Editing a nanobody against an HPt domain-containing protein

The starting design is a 122-residue nanobody that sits across the helices of an HPt domain-containing protein from Nitrosopumilus, with its CDR3 reaching a neighbouring loop. Every structure and outcome here is a model's prediction, not a measurement, and real binding may differ.

Target: MSDEFLAVATREIGEDLAGLEAIFTICKNDRDVISNADNFQKHTHKIRGLAPMMGKASLGKISGSLDTLLKTVLPGNDVDGIFDLLSEILPFMKSLMADDACDFLAVEEKISKIQNVSN

Starting nanobody: QVQLVESGGGLVQAGGSLRLSCAASGSSSSAYKTGWYRQAPGKQRELVAVIRFADNTNYADSVEGRSTISSDNAKNTVYLQLSSLKPEDTAVYYCNAKYFRSGSFSDKYDYWGQGTQVTVSS

A model of the two together, with the target as the first chain:
Amino acid sequence: MSDEFLAVATREIGEDLAGLEAIFTICKNDRDVISNADNFQKHTHKIRGLAPMMGKASLGKISGSLDTLLKTVLPGNDVDGIFDLLSEILPFMKSLMADDACDFLAVEEKISKIQNVSN
Amino acid sequence: QVQLVESGGGLVQAGGSLRLSCAASGSSSSAYKTGWYRQAPGKQRELVAVIRFADNTNYADSVEGRSTISSDNAKNTVYLQLSSLKPEDTAVYYCNAKYFRSGSFSDKYDYWGQGTQVTVSS
Repeated sequence: MSDEFLAVATREIGEDLAGLEAIFTICKNDRDVISNADNFQKHTHKIRGLAPMMGKASLGKISGSLDTLLKTVLPGNDVDGIFDLLSEILPFMKSLMADDACDFLAVEEKISKIQNVSN
Repeated sequence: QVQLVESGGGLVQAGGSLRLSCAASGSSSSAYKTGWYRQAPGKQRELVAVIRFADNTNYADSVEGRSTISSDNAKNTVYLQLSSLKPEDTAVYYCNAKYFRSGSFSDKYDYWGQGTQVTVSS
């Protein structure tokens, strides 16, 4: 894998992380996150694909799990706790760019607790 | 170790304004959440305002509309601007900052400052 490809992919991941931050800036609650789920998902989808190629396996896994969660939210479901979850996961994902070591099972457990509450 | 130092307290007349500062030192990363709390004599400590990642903020009802929390990440400092101060705002104000331990989402830690006194006279 060429050094030029690695540099471009690293920059694009950084831009997508900044994109997630920009969307989260305008959110105030779970409803706002749900309303922006497709905008968030565009970034998580790209990071999911690029991060493993850069040796950021943990970032890729977290992005994939969030990508799946955001797709589940898109059909108009009500969910609780997504705002609080993103308020912690997004800054954590940024830290993985410097060091990709991660307690992924703990992250996955938190993600798995976000469920449709419409019943 | 992280140290948080609050400043900007003092004596102010009702209707006045103050800006409190919480400066962090000793950390290689920024806090993912910083909150201002206050404790009046004989009362429990209560949340005043919080700032999160992406400058996402929330306020207690008692200060909504007359307070602003903000951050300057370059200085590792979080500010609380209080306006239209009332005698009921008299308290020691504390900041709390929360961090991830490197590489661990589940291993979080936080620090408290020693507090700064705000006294609002009528």

Numbering is sequential along each chain, with no antibody scheme. The binder's Y32 (CDR1), F53 (CDR2) and F100 (CDR3) gather around target P91. The rest of CDR2 faces target F24 and T25, while binder F105 lies against target I89, F92 and V107. All edits are to the binder.

Does A54W/F100Y/S104P damage the interface?

Result: Yes, predicted binding suffers badly, and the model cannot place the mutant reliably. Binder A54 sat against target T25, F100 against target E88, P91 and F92, and S104 hydrogen-bonded to target D103. Tryptophan may crowd the first site and proline removes a hydroxyl from the last, but their effects cannot be separated.

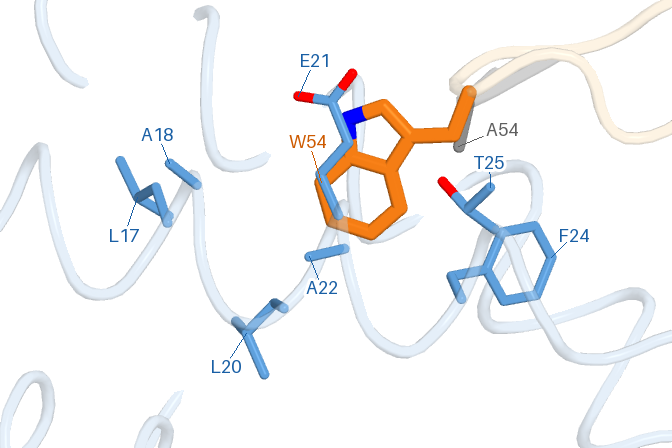
A54W near target E21, F24 and T25, overlaid on the earlier pose, with the old side chain gray, the new one orange and target residues blue. These views use one predicted model apiece and draw its polar contacts as dashes; a bond that most other predictions lack is treated as absent in the text.

Would the nanobody bind better or worse after F100W/G103W?

Result: Much worse, the model predicts, again without a dependable pose. Binder F100 already lay snugly on target P91 and F92, and binder G103 only grazed the target's A101 to D103 loop and F92. Two tryptophans may be more than CDR3 can fit here.

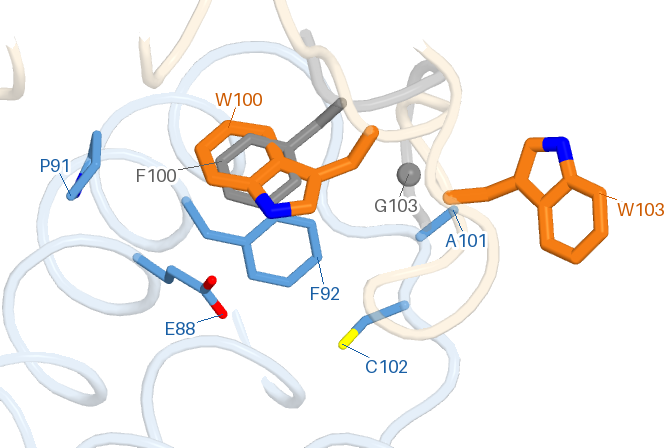
F100W and G103W with target E88, P91, F92, A101 and C102.

Would N56H/S102R/G103R change how the nanobody binds?

Result: Yes, it is predicted to bind more strongly, and this becomes the best design so far. Binder H56 keeps the asparagine's hydrogen bond to the target's C27 backbone, adds one to the F24 backbone, and rests on F24, T25 and F83. In CDR3, where serine and glycine hardly reached the target, both arginines form salt bridges with target D99. Binder R103 also lies against target A101 and pairs backbones with target D103. Complementing an acidic loop plausibly helps, though the edits share the credit.

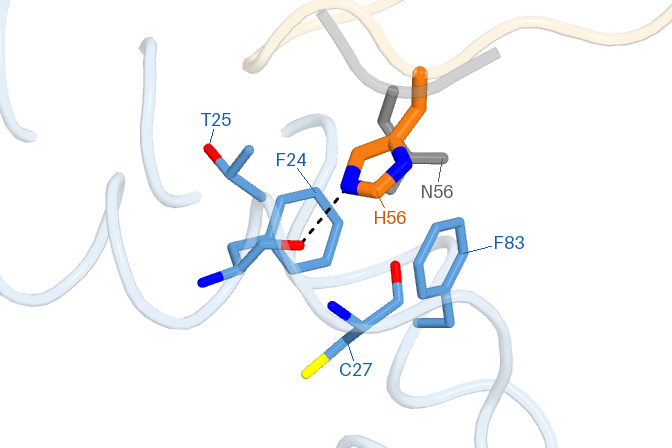
N56H with target F24, T25, C27 and F83.

Is Y32F/Y109L a good or bad idea for binding?

Result: A good one. Predicted affinity rises, and both edits join the best design so far. Binder F32 covers target E88 and P91 as the tyrosine did, and CDR3 position 109 has no lasting contact before or after. The contacts do not explain the gain.

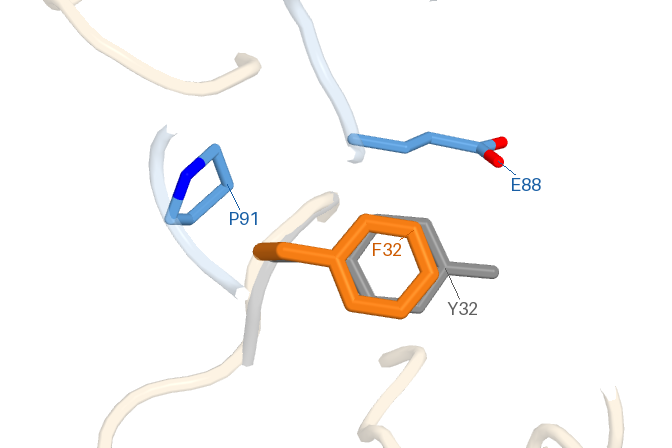
Y32F with target E88 and P91.

Is binding lower or higher after A31P/D55G/F100V?

Result: Lower, in the prediction. Binder positions 31 (CDR1) and 55 (CDR2) make no stable contact either way. V100 retains target P91 and F92 but no longer reaches E88. Binder F53 trades target K94 for S87, and H56 loses target T25, although K108 now leans on target E88. The shorter valine may let the interface shift.

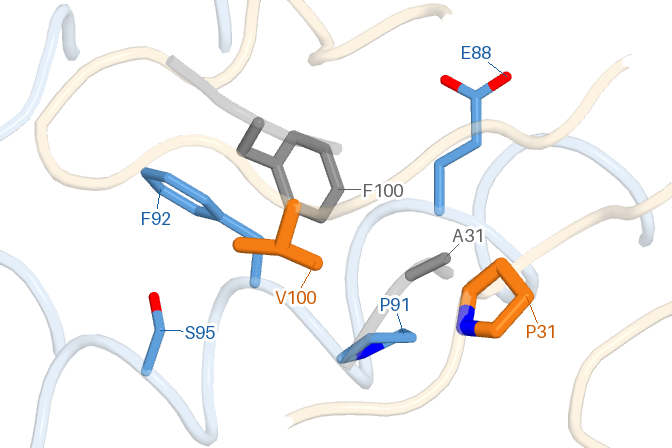
F100V and A31P with target E88, P91, F92 and S95.

With F32H/F100W/R103G, how would the nanobody fare?

Result: Likely far worse than the best design so far. Binder H32 and W100 both lose target P91, whose nonpolar ring suits a phenylalanine neighbour. Glycine at binder 103 keeps the backbone hydrogen bond but gives up the salt bridge to target D99, and binder K108 loses its bridge to target E88. Both packing and charge pairing appear to suffer.

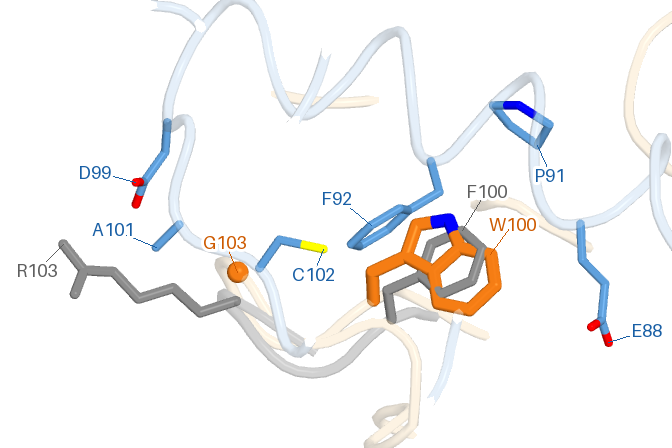
R103G and F100W with target E88, P91, F92, D99, A101 and C102.

Does R52N/F100V harm the interface?

Result: Yes, binding is expected to suffer greatly, and no trustworthy pose emerges. In the best design so far, R52 in CDR2 forms a salt bridge with target D84. A short, neutral asparagine cannot supply that, and valine removes a ring from beside target P91.

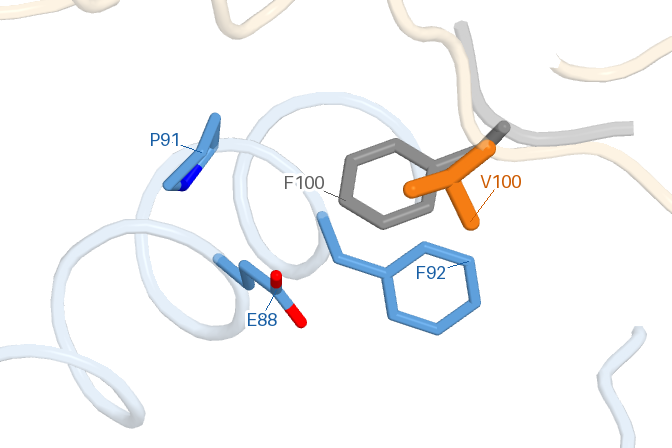
F100V near target E88, P91 and F92, overlaid on the earlier pose.

After A31P/R52N/F100V, would the nanobody hold the target more tightly or more loosely?

Result: Far more loosely, by the prediction, though the model does settle on a pose. Binder P31 stays clear of the target, N52 merely brushes target F24 and S87, and V100 misses target E88. Binder F53 again swaps target K94 for S87. The earlier A31P/D55G/F100V mutant fell less, which suggests that the bridge to target D84 matters.

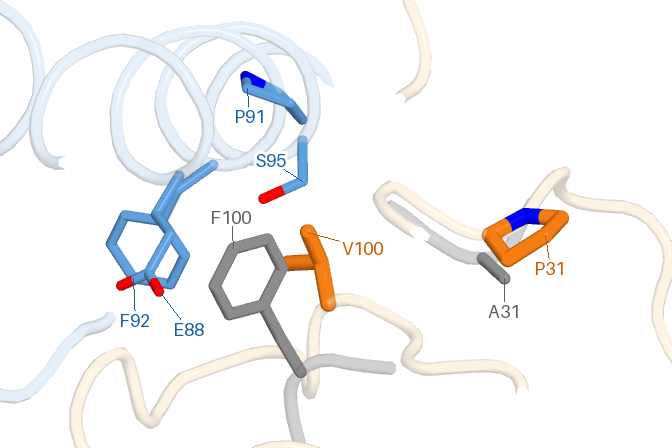
F100V and A31P beside target E88, P91, F92 and S95.

Would R52N/F53L/R103Y leave the nanobody binding any differently?

Result: Yes, much more weakly by prediction, with its placement uncertain. The edits remove the arginines that paired with target D84 and D99, along with the ring that spanned target E21, F24, L90, P91 and K94. Any of these losses could be responsible.

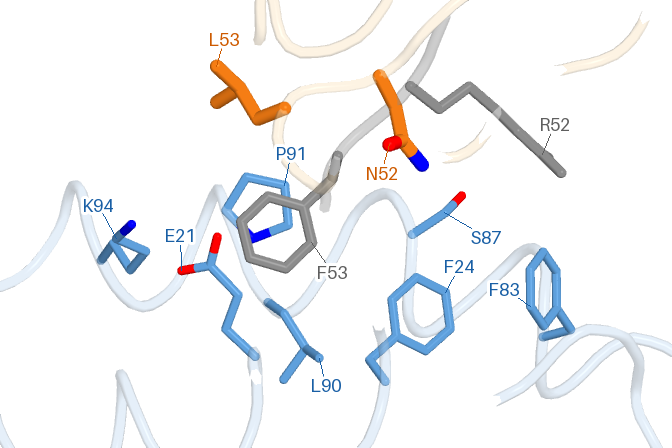
F53L and R52N near target F24, F83, S87, L90 and P91, overlaid on the earlier pose.

How about F53I/R103V: good idea or bad?

Result: Bad. Computed binding drops steeply and the pose is unreliable. Isoleucine is hydrophobic but lacks the flat face that binder F53 laid against target F24, L90 and P91. Valine has neither the reach nor the charge to pair with target D99.

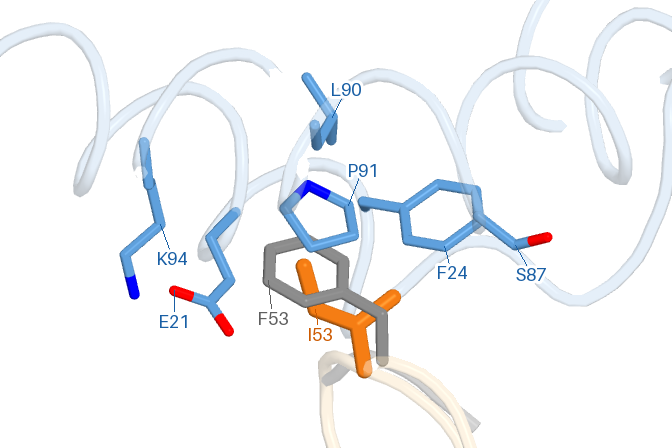
F53I with target E21, F24, L90, P91 and K94.

Does binding end up lower or higher with F53M/F100V?

Result: Much lower, according to the model, which finds no convincing pose. Both original phenylalanines touched target P91. The replacements remain nonpolar, so the loss suggests that this patch needs shape and size as well as hydrophobicity.

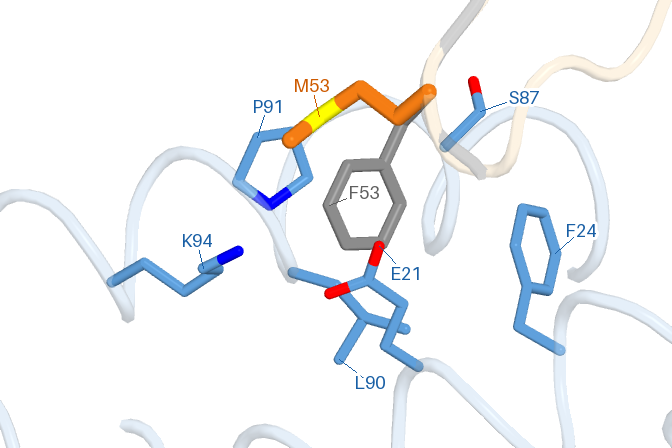
F53M near target F24, L90, P91 and K94, overlaid on the earlier pose.

How would a nanobody carrying F32K/A54D/H56Y compare?

Result: Probably far worse than the best design so far, and it cannot be placed with confidence. Lysine puts a charge where binder F32 covered target P91. Aspartate puts another against target T25, near the acidic E21, and tyrosine is unlikely to reproduce binder H56's hydrogen bonds to the target backbone.

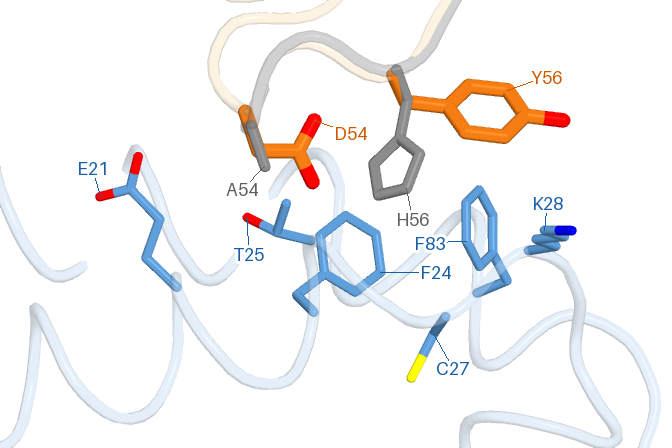
H56Y and A54D near target E21, F24, T25, C27 and F83, overlaid on the earlier pose.

Would D55G/F100V damage the interface?

Result: Yes, severely, in a prediction that yields no secure pose. Binder D55 had no lasting contact, though glycine could loosen CDR2, and valine replaces the ring on target E88, P91 and F92. The same pair did less harm alongside A31P, so that proline seems to soften the loss, for reasons the contacts do not show.

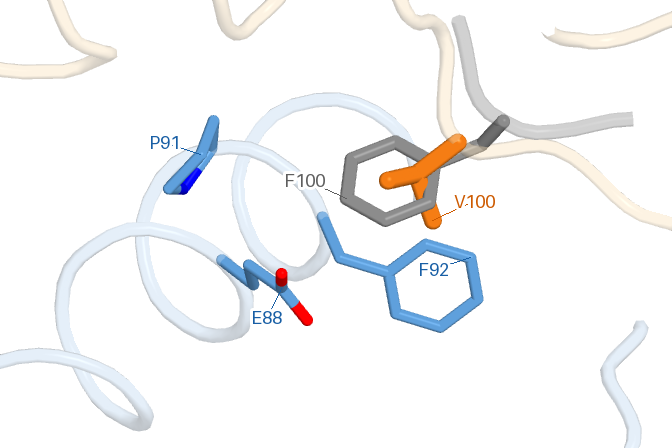
F100V beside target E88, P91 and F92, overlaid on the earlier pose.

Is the nanobody better or worse off after A31P/H56N/R103G?

Result: Worse, by the model's estimate. Binder P31 again stays off the target. N56 holds target C27 and F83 but loses F24 and T25, while binder G103 keeps only its backbone hydrogen bond. Undoing these earlier edits supports their joint value without telling us which matters more.

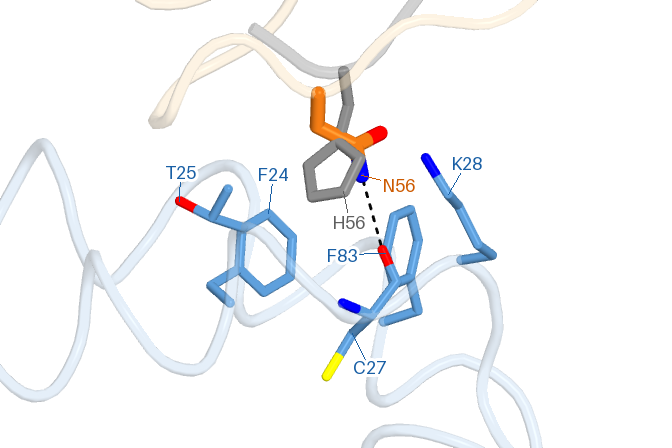
H56N with target F24, T25, C27 and F83.

Would F53Y/H56N/D107E make any difference to binding?

Result: Yes, it is expected to be weaker. Binder Y53 retains most of the phenylalanine's partners but loses target K94, and N56 only skims target C27 and F83. CDR3 position 107 has no stable contact with either side chain. A looser CDR2 grip is the likely cause.

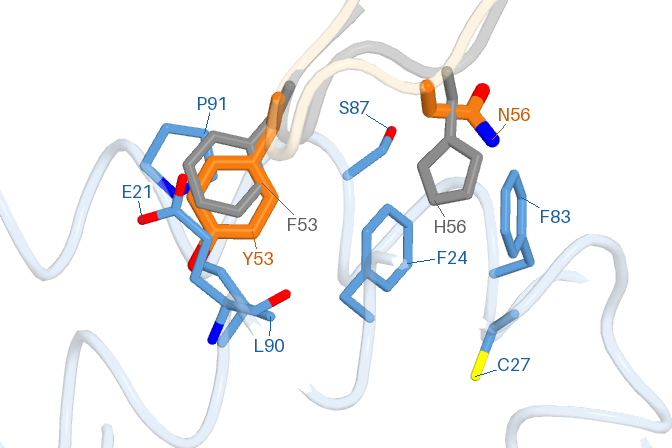
F53Y and H56N with target E21, F24, C27, F83, L90 and P91.

Is S104A/F105I a good move or a bad one?

Result: A bad one, with a large fall in predicted affinity. Binder A104 lacks the hydroxyl that bonded to target D103, and binder F32 loses target E88. Yet I105 keeps all the phenylalanine's partners and adds target A106, while binder R103 gains target F92 and L96. The lost hydrogen bond or a poorer fit may outweigh the extra contacts.

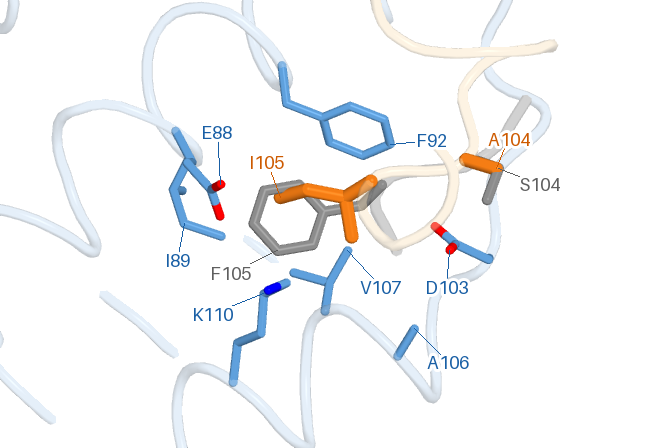
F105I and S104A with target E88, I89, F92, D103, V107 and K110.

Is binding lower or higher after A54V/R103K?

Result: Far lower, the model predicts. Binder V54 touches target E21 and F24 as well as T25, which could mean crowding. K103 rests on target S95, D99 and C102 but makes neither the arginine's salt bridge nor its backbone hydrogen bond. Keeping the positive charge does not preserve the interaction in this mutant.

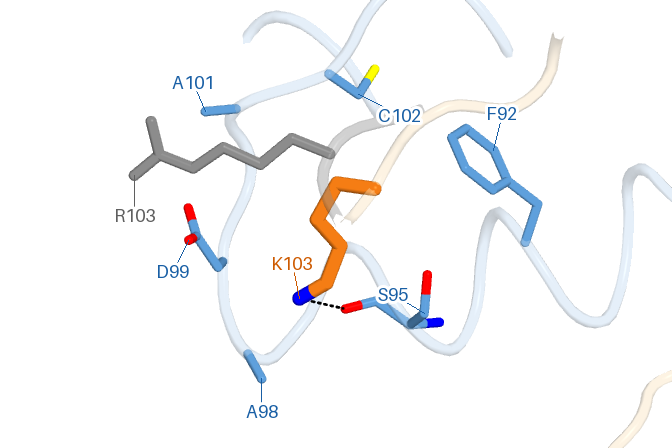
R103K with target S95, D99, A101 and C102.

Were the nanobody to carry R52K/F53Y/A54V, how would it fare?

Result: Likely much worse than the best design so far, with no well-defined pose. These modest changes fall side by side in CDR2. Lysine may miss target D84, while the added hydroxyl and larger valine may disturb the fit around target E21, F24 and T25.

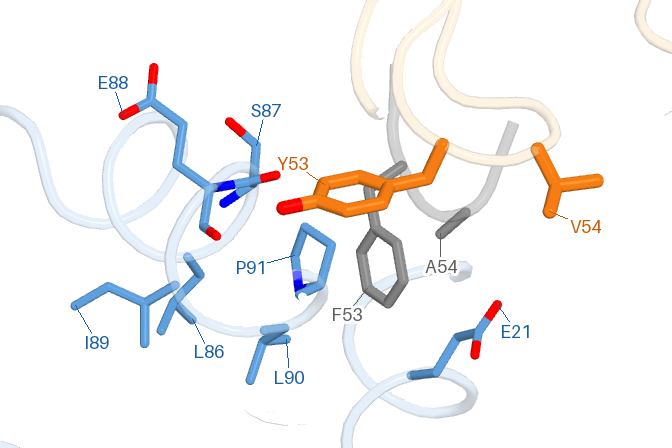
F53Y and A54V near target E21, S87, L90 and P91, overlaid on the earlier pose.

The best design overall carries Y32F/N56H/S102R/G103R/Y109L. It is predicted to bind far better than the start, and the model is confident in its interface.

Final nanobody: QVQLVESGGGLVQAGGSLRLSCAASGSSSSAFKTGWYRQAPGKQRELVAVIRFADHTNYADSVEGRSTISSDNAKNTVYLQLSSLKPEDTAVYYCNAKYFRRRSFSDKLDYWGQGTQVTVSS

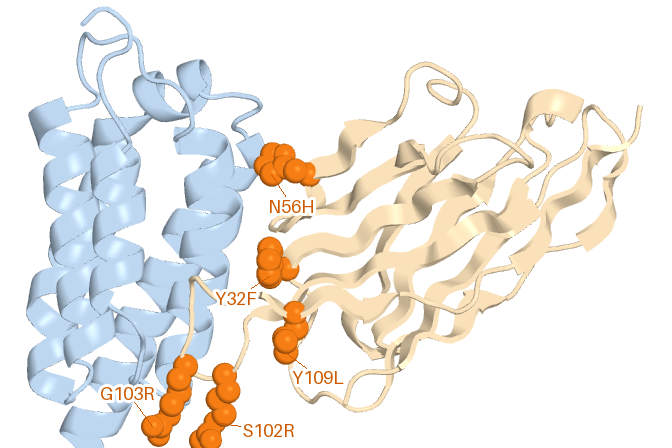
The final complex, with the target pale blue, the binder pale orange and side chains that differ from the start as orange spheres.

The predictions favor phenylalanines at binder positions 32, 53 and 100, enclosing target P91, and at 105, against target I89, F92 and V107. Beside target F24 and T25, they favor a small alanine at binder 54 and a histidine at 56 that can hydrogen-bond to the target backbone. Around that core, the target's acids want partners: binder R52 for D84, K108 for E88, R102 and R103 for D99, and S104 and S106 for target D103.

They disfavor replacing those phenylalanines with aliphatic or larger aromatic side chains, enlarging or charging binder 54, and giving up the arginines at 52 and 103, even for lysine. Since every mutant combined edits, these preferences are inferred from patterns and are less certain for any single position.